Antibody substitutions against a helix-turn-helix protein

The binder covers a largely helical surface on a DNA-binding helix-turn-helix protein from Eubacteriales. This surface includes a cluster of basic side chains, a helix presenting lysine and histidine, and a loop bearing a tyrosine. All structures here are models, and every effect on binding is predicted from them rather than measured.

Target sequence: MQENFKENLKTLRKENNFSQKDLAEKLNTTVKTISHWETGYSEPSISQIIELCEVFAVNPDELLLKS

Starting antibody Fv: VH: EVQLVESGGGLVQPGGSLRLSCAASGFTFSLSWMNWVRQAPGKGLEWVGEILGKKDGYTTHYAESVKGRFTISRDDSKNSLYLQMNSLKTEDTAVYYCARDPIYTLKPLNPNDYESPWGQGTTVTVSS VL: DIVMTQTPLSLSVTPGQPASISCKSSQSLASSDDVILLNWVLQKPGQSPQRLIYEVSNRDSGVPDRFSGSGSGTDFTLKISRVEAEDVGVYYCMQQLMPTTFGQGTKLEIK

In silico complex, binder last:
């Protein structure tokens, strides 16, 4: 799950032409938070996963599972 | 206005335990990532660990040198950060600082939320 | 863990002269066009550390514009255009991409 998430997150962010700062702003969080998710150093909370799904307009499986 | 104050340092024998506290004020504590950083006498800075904020599920991470012996916790209702140190070793002798990571890198919210304060430190001496 | 290596470890500067401190990371702190979590921290004699520069080049509030940071990949530099007596202390680079690690420190003295 974590390996899929960090790869899917980065892919979705780039497909939407979001910088890490752009995504941090949309989630009302820090660039450090986004950077840690994309390296796999940290994981988002359940509520942050829901926010990500809303921002990218995707279902949780597109974010958390193998595509 | 933004302030971090450590307490609880002292002299302890090897194998002993000690609990440090850090009182915070002037910023949104519950959203902040908090760190413990230490400095042995005459040495450089060494990161001890961190605890993430409420939005991040309060996840903790530790330096390898303290894993299994140290526990970071927080009480957002008291604006307080804690470091429980068990099985202390002489190499744990240091000044211990609490430090805050800024919550937001973007400037729409609270100016104090961009501050990156460090406390004045509390001294822990582990000696037989 | 990412090892941060500073050079020089000690620097003695005549007031009014420039100073430069190098910091190298054991692996790239950038993953493409992403923000680089590289900071500079100063510990003045007898004081707690204070952050000077965040995200490579951004000065914290109240930091004089004679301080500037630059770099990318694995190579980063802190420059002081005109050293003043109040700049004395130990300068640390630090990275926050993974478990936070500090460089060894560079002691700046006035000669």
């Amino acid at each position: 799950m974590q390996e899929n998430f960090k790869e899917n997150l980065k892919t979705l962010r780039k497909e939407n032409n979001f910088s890490q700062k752009d995504l941090a702003e949309k989630l009302n969080t820090t660039v450090k938070t986004i950077s840690h998710w994309e390296t796999g150093y940290s994981e988002p909370s359940i509520s942050q996963i829901i926010e990500l799904c809303e921002v990218f307009a995707v279902n949780p499986d597109e974010l958390l599972l193998k595509s | 206005e933004v302030q971090l104050v450590e307490s609880g340092g002292g002299l302890v024998q090897p194998g002993g335990s000690l609990r440090l506290s850090c009182a915070a004020s002037g910023f949104t504590f519950s959203l902040s990532w908090m760190n413990w950083v230490r400095q042995a006498p005459g040495k450089g800075l060494e990161w001890v660990g961190e605890i993430l904020g409420k939005k991040d599920g309060y996840t903790t991470h530790y330096a390898e040198s303290v894993k299994g012996r140290f526990t970071i916790s927080r009480d957002d209702s008291k604006n307080s950060l804690y470091l429980q140190m068990n099985s202390l070793k002489t190499e744990d002798t240091a000044v211990y600082y609490c430090a805050r990571d800024p919550i937001y890198t973007l400037k729409p919210l609270n100016p104090n939320d961009y501050e990156s304060p460090w406390g004045q430190g509390t001294t822990v001496t582990v000696s037989s | 863990d990412i090892v941060m290596t500073q050079t020089p470890l000690s620097l003695s500067v005549t007031p009014g002269q420039p100073a430069s401190i190098s910091c190298k990371s054991s692996q790239s702190l950038a993953s493409s066009d992403d923000v680089i979590l590289l900071n500079w921290v100063l510990q003045k004699p007898g004081q707690s550390p204070q952050r000077l520069i965040y995200e490579v080049s951004n000065r914290d509030s109240g930091v004089p514009d004679r301080f500037s940071g630059s770099g990318s990949g694995t190579d980063f530099t802190l420059k002081i255009s005109r050293v003043e007596a109040e700049d004395v202390g130990v300068y640390y680079c630090m990275q926050q991409l993974m478990p936070t690690t500090f460089g060894q420190g560079t002691k700046l003295e006035i000669k």

Binder residues carry HC or LC for the heavy or light chain, numbered sequentially along each, and unprefixed residues belong to the target. Initially, Lys32 forms a salt bridge with HC Asp101 and lies against HC Trp33, LC Leu37 and LC Gln96. Tyr41 meets HC Glu50, HC His61 and LC Pro99, while CDR-L1 reaches Lys10, Arg13 and Gln20. Each step modifies the best design so far, called the template, and is compared with it.

Step 1 makes LC L37Y + LC Q96E, and computed binding goes down. Both original residues flank Lys32, and the LC Gln96 backbone hydrogen-bonds to His36. The bulkier tyrosine may crowd this site, but the variant cannot be placed reliably on the target, so the cause is uncertain.

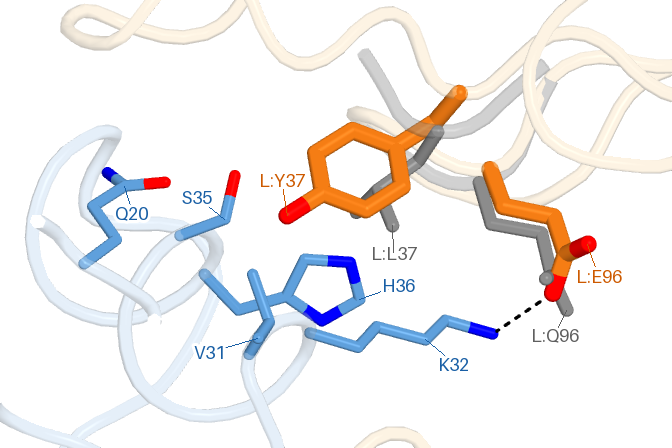
LC Q96E + LC L37Y near Lys32, Ser35 and His36, with old side chains gray, new ones orange and target residues blue. Throughout, dashed lines are the polar contacts of just the one model drawn; a bond that most other predictions lack is treated as absent in the text.

With LC Q96T + LC M98G in step 2, computed binding goes up. Threonine preserves the contacts with Lys32 and His36, and glycine, like the methionine before it, only grazes Tyr41. The gains lie elsewhere: HC Lys55 pairs with Glu51, and HC Tyr104 packs against and hydrogen-bonds to Lys21. Smaller CDR-L3 side chains may let the antibody settle differently. Both substitutions enter the template.

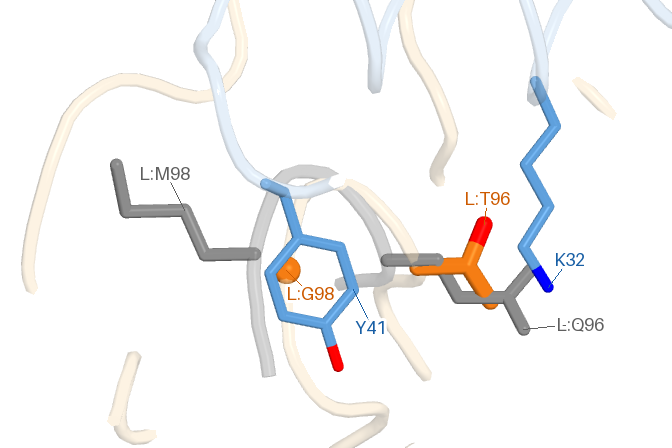
LC Q96T + LC M98G beside Lys32 and Tyr41.

Step 3, HC D56Q + LC V35N, sends computed binding far down. In the template, HC Asp56 hydrogen-bonds to Gln48 and LC Val35 makes a nonpolar contact with Val31. Polar asparagine plausibly suits Val31 less well, though no dependable model of the complex emerges to show which change matters.

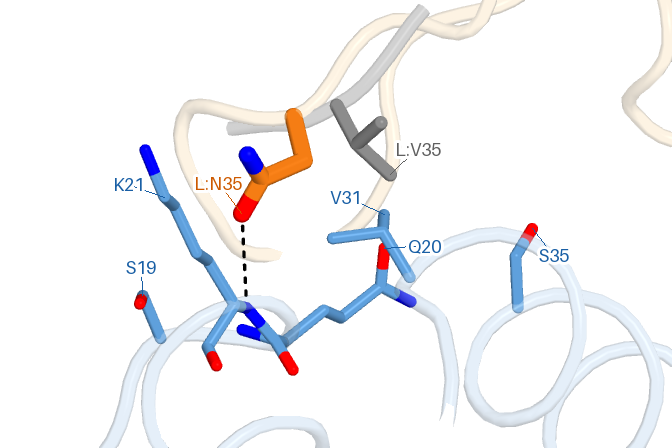
LC V35N near Gln20, Lys21 and Val31.

For HC G57R + HC Y104S + LC S32N + LC G98I in step 4, computed binding goes down sharply. HC Tyr104 offers packing and hydrogen bonds to Lys21 and Glu25, whereas the short serine merely brushes Thr30. The bridge from HC Lys55 to Glu51 also disappears, and LC Asn32 stays marginal to Lys14. New packing, including HC Arg57 against Ser45 and LC Ile98 against Thr39 and Tyr41, apparently cannot compensate.

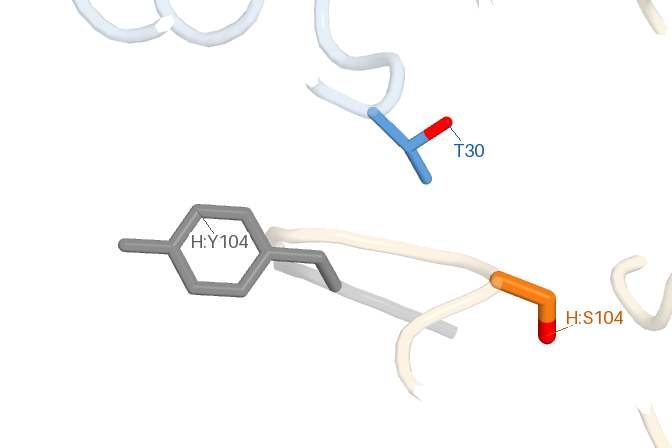
HC Y104S near Thr30, with the old binder superposed on the new pose.

Step 5 introduces HC Y104F + HC L106F + LC G98P, and computed binding goes down. Lacking the hydroxyl, HC Phe104 rests on Glu25 and Thr30 without the hydrogen bonds to Lys21 and Glu25. HC Phe106 keeps the Glu25 contact and adds a backbone bond to Asn28, while LC Pro98 engages His36 and Tyr41. However, CDR-H2 loses its links to Leu27, Gln48 and Glu51, and the polar losses may outweigh the gains.

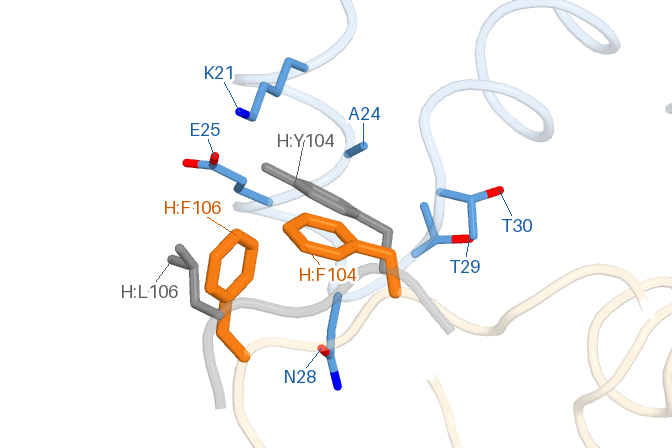
HC Y104F + HC L106F with Lys21, Glu25, Asn28 and Thr30.

HC I103L alone, in step 6, moves computed binding up. The isoleucine in CDR-H3 hardly reaches Thr30 and the leucine has no persistent target partner, so the contacts do not explain the gain. The leucine is carried forward.

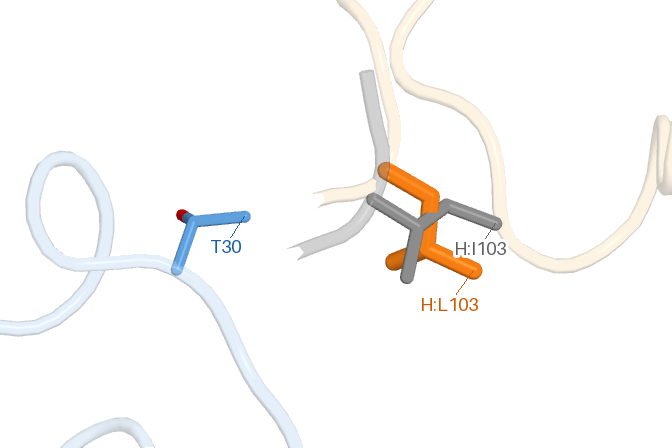
HC I103L near Thr30.

Step 7 combines HC K107E + LC S32G + LC P99M, and computed binding goes down. Glycine gives up the hydrogen bond from LC Ser32 to Gln20 and may loosen CDR-L1. Methionine retains the proline's packing against Tyr41 and adds a backbone bond, while HC position 107 stays peripheral to Asn28. Further backbone bonds to Gln20 and His36 do not rescue the combination.

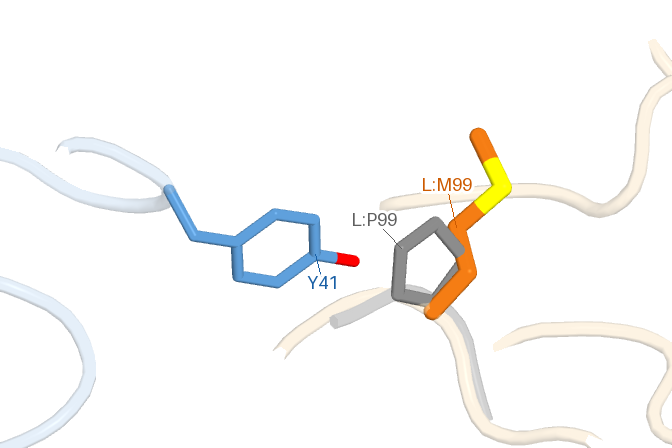
LC P99M beside Tyr41.

After HC K107R + LC L97Y in step 8, computed binding is down. Arginine, like lysine, only skims Asn28, while tyrosine turns the leucine's glancing contact with Thr39 into packing. The cost may lie in CDR-L1, where LC Ser32 and LC Asp34 lose their hydrogen bonds to Gln20.

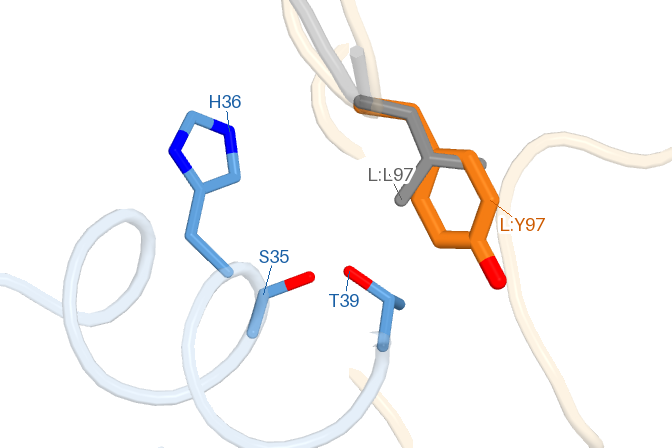
LC L97Y with Ser35, His36 and Thr39.

Step 9 makes HC D101E + LC S31T + LC S32D + LC L97F, and computed binding goes up. Where LC Ser32 bonds only to Gln20, aspartate holds Gln20 and forms salt bridges with Lys10, Arg13 and Lys14. This basic cluster probably more than offsets the repulsion from nearby Glu38. LC Thr31 replaces faint contacts with a hydrogen bond to Gln20 and packing against Val31 and Ser35, fitting a side chain with both hydroxyl and methyl groups.

The longer HC Glu101 keeps the Lys32 bridge and also lies against that side chain. LC Phe97 rests on Thr39 and bonds through its backbone to His36. Heavy-chain links to Glu51 and Asn28 are lost. All four substitutions join the template, although none can be credited separately.

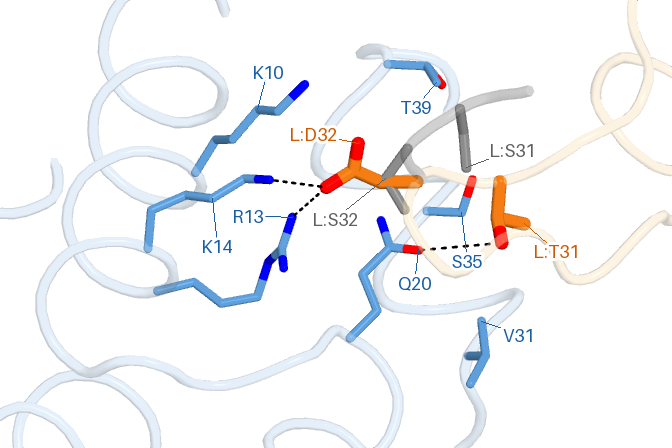
LC S32D + LC S31T with Lys10, Arg13, Lys14, Gln20 and Val31.

In step 10, HC L103S + LC L37D + LC F97E + LC P99M takes computed binding steeply down. LC Asp37 adds a salt bridge to Lys32, but LC Glu97 loses the phenylalanine's hold on His36 and Thr39, and LC Thr31 releases Gln20 and Val31. Contacts at the other two substituted positions change little. Partly burying two more carboxylates may cost more than the new bridge returns.

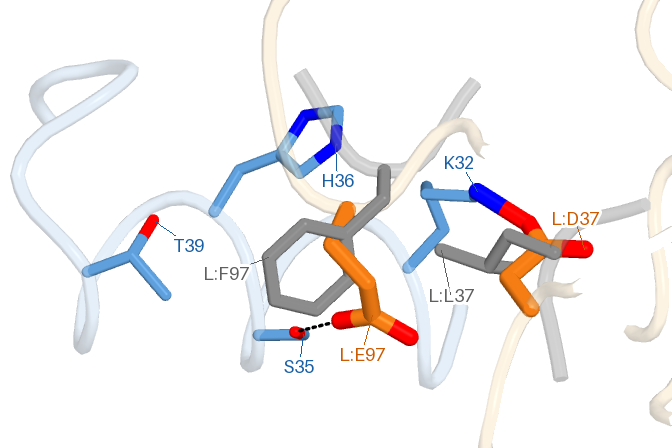
LC F97E + LC L37D near Lys32, His36 and Thr39.

Step 11 brings HC T105V + HC Y114R + LC D32K + LC G98K, and computed binding goes far down. Of the replaced residues, only LC Asp32 has substantial target contacts, and a lysine there would face Lys10, Arg13 and Lys14. Charge repulsion is a reasonable inference, but the variant has no trustworthy bound arrangement to confirm it.

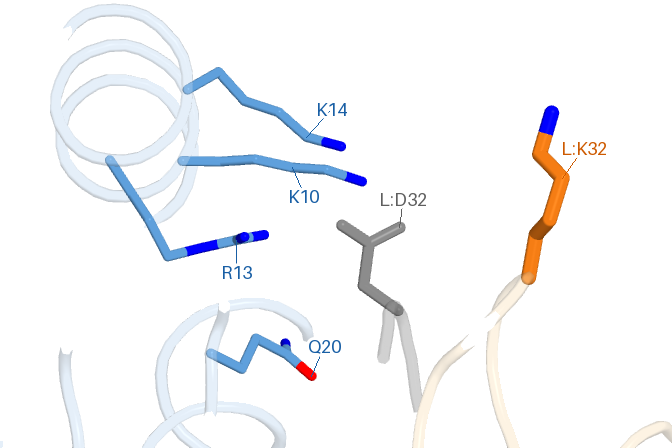
LC D32K near Lys10, Arg13 and Lys14, with the variant superposed on the earlier design's pose.

With LC D32S + LC T96E in step 12, computed binding goes down. Serine keeps none of the aspartate's contacts, although LC Asp33 and LC Asp34 pick up Lys14 and Lys10. LC Glu96 replaces the threonine's hydrogen bond to Lys32 with a salt bridge, and HC Glu50 switches from Tyr41 to that same lysine. These rearranged pairs seem a poor exchange for the original network.

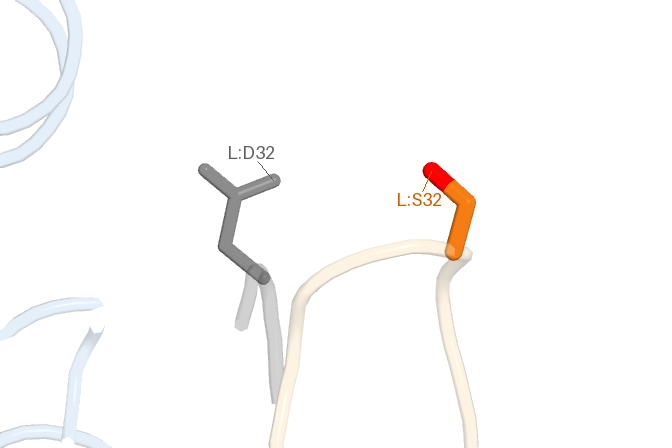
LC D32S, with the old binder superposed on the new pose and no target residue close enough to draw.

Step 13, HC E101D + LC D32S + LC T96E, also brings computed binding down. HC Asp101 still bridges to Lys32 but loses its packing, and LC Glu96 and HC Glu50 again converge on that lysine. LC Ser32 bonds to Glu38 instead of the basic cluster. Even with new bridges to Glu51 and Lys21, the result suggests that the placement of charge pairs matters more than their abundance.

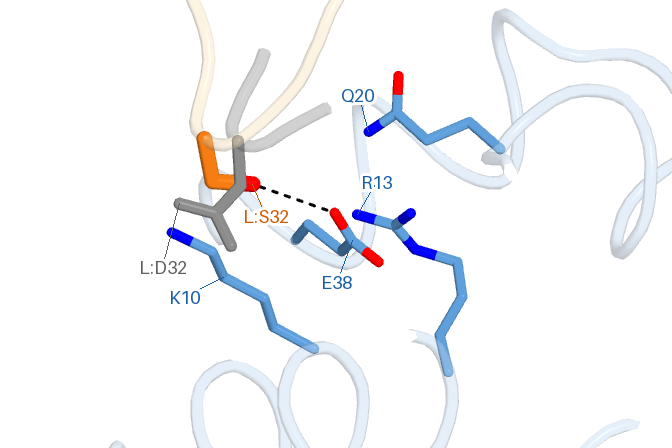
LC D32S with Lys10, Arg13, Gln20 and Glu38, the old binder superposed on the new pose.

HC E115K + LC T100P in step 14 leaves computed binding about level. HC position 115 has no lasting target contact with either charge, and the proline gains only a faint touch on Tyr41. Neither substitution is kept.

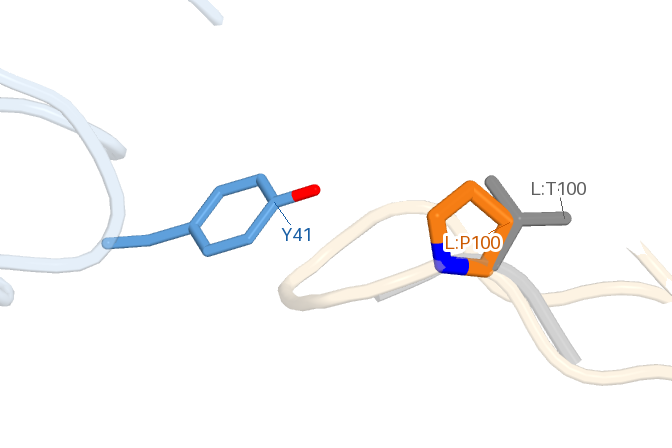
LC T100P near Tyr41.

Step 15 makes LC P99A alone, and computed binding is essentially unchanged. Alanine sits against Tyr41 as proline does, suggesting that a small nonpolar side chain suffices. The template keeps its proline.

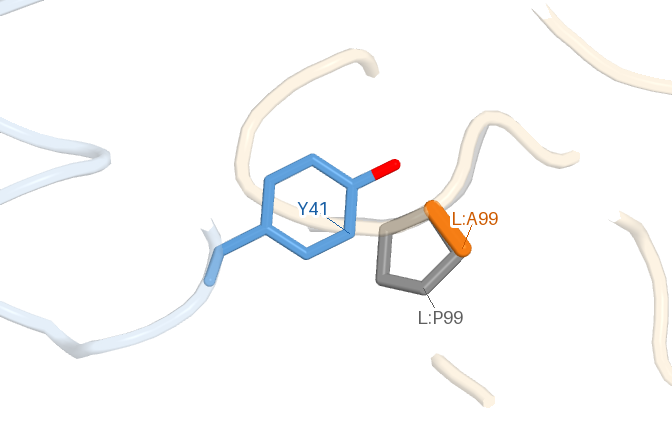
LC P99A beside Tyr41.

In step 16, HC S116A + LC V56L + LC P99A moves computed binding up. LC Ala99 again meets Tyr41, the other two positions have no stable target contact before or after, and HC His61 loses its packing with Ser42. Since LC P99A alone is neutral, the gain probably needs at least one of its companions, though the contacts do not reveal why. All three are kept.

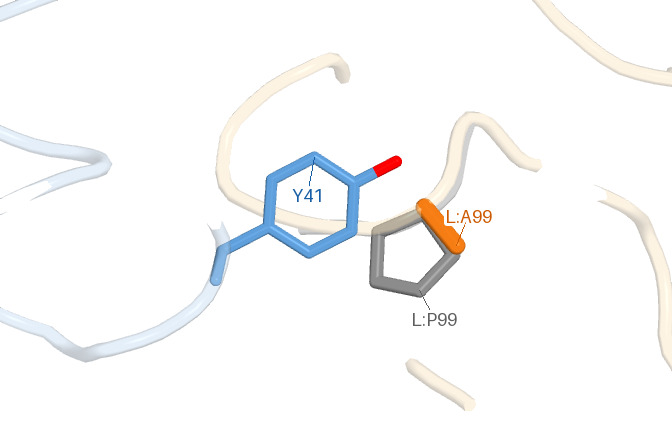
LC P99A with Tyr41.

The step 16 design is the best overall, with computed binding far above the start and a confidently modelled interface. It carries HC D101E + HC I103L + HC S116A and LC S31T + LC S32D + LC V56L + LC Q96T + LC L97F + LC M98G + LC P99A.

Final sequence: VH: EVQLVESGGGLVQPGGSLRLSCAASGFTFSLSWMNWVRQAPGKGLEWVGEILGKKDGYTTHYAESVKGRFTISRDDSKNSLYLQMNSLKTEDTAVYYCAREPLYTLKPLNPNDYEAPWGQGTTVTVSS VL: DIVMTQTPLSLSVTPGQPASISCKSSQSLATDDDVILLNWVLQKPGQSPQRLIYELSNRDSGVPDRFSGSGSGTDFTLKISRVEAEDVGVYYCMQTFGATTFGQGTKLEIK

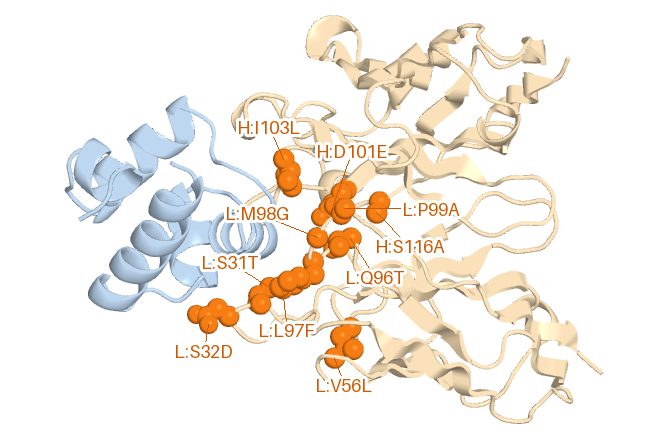
The whole final complex, with the target pale blue, the binder pale orange and side chains that differ from the start as orange spheres.

The predictions favor an aspartate at LC 32 facing Lys10, Arg13 and Lys14, beside a threonine at LC 31 that meets Gln20 and Val31. Around target Lys32, they favor an acidic partner at HC 101 with uncharged packing from HC Trp33, LC Leu37 and LC Thr96. Along Thr39 and Tyr41, the preferred combination is phenylalanine at LC 97, glycine at LC 98 and alanine or proline at LC 99. Polar HC Glu50, HC Lys55 and HC Asp56 supply hydrogen bonds to Tyr41, the Leu27 and Asn28 backbone, and Gln48, respectively.

The predictions disfavor combinations that remove or reverse the charge at LC 32, add acids at LC 37, LC 96 or LC 97, or replace HC Tyr104. Because most substitutions come in groups, these preferences are firmer for the combinations than for any single residue.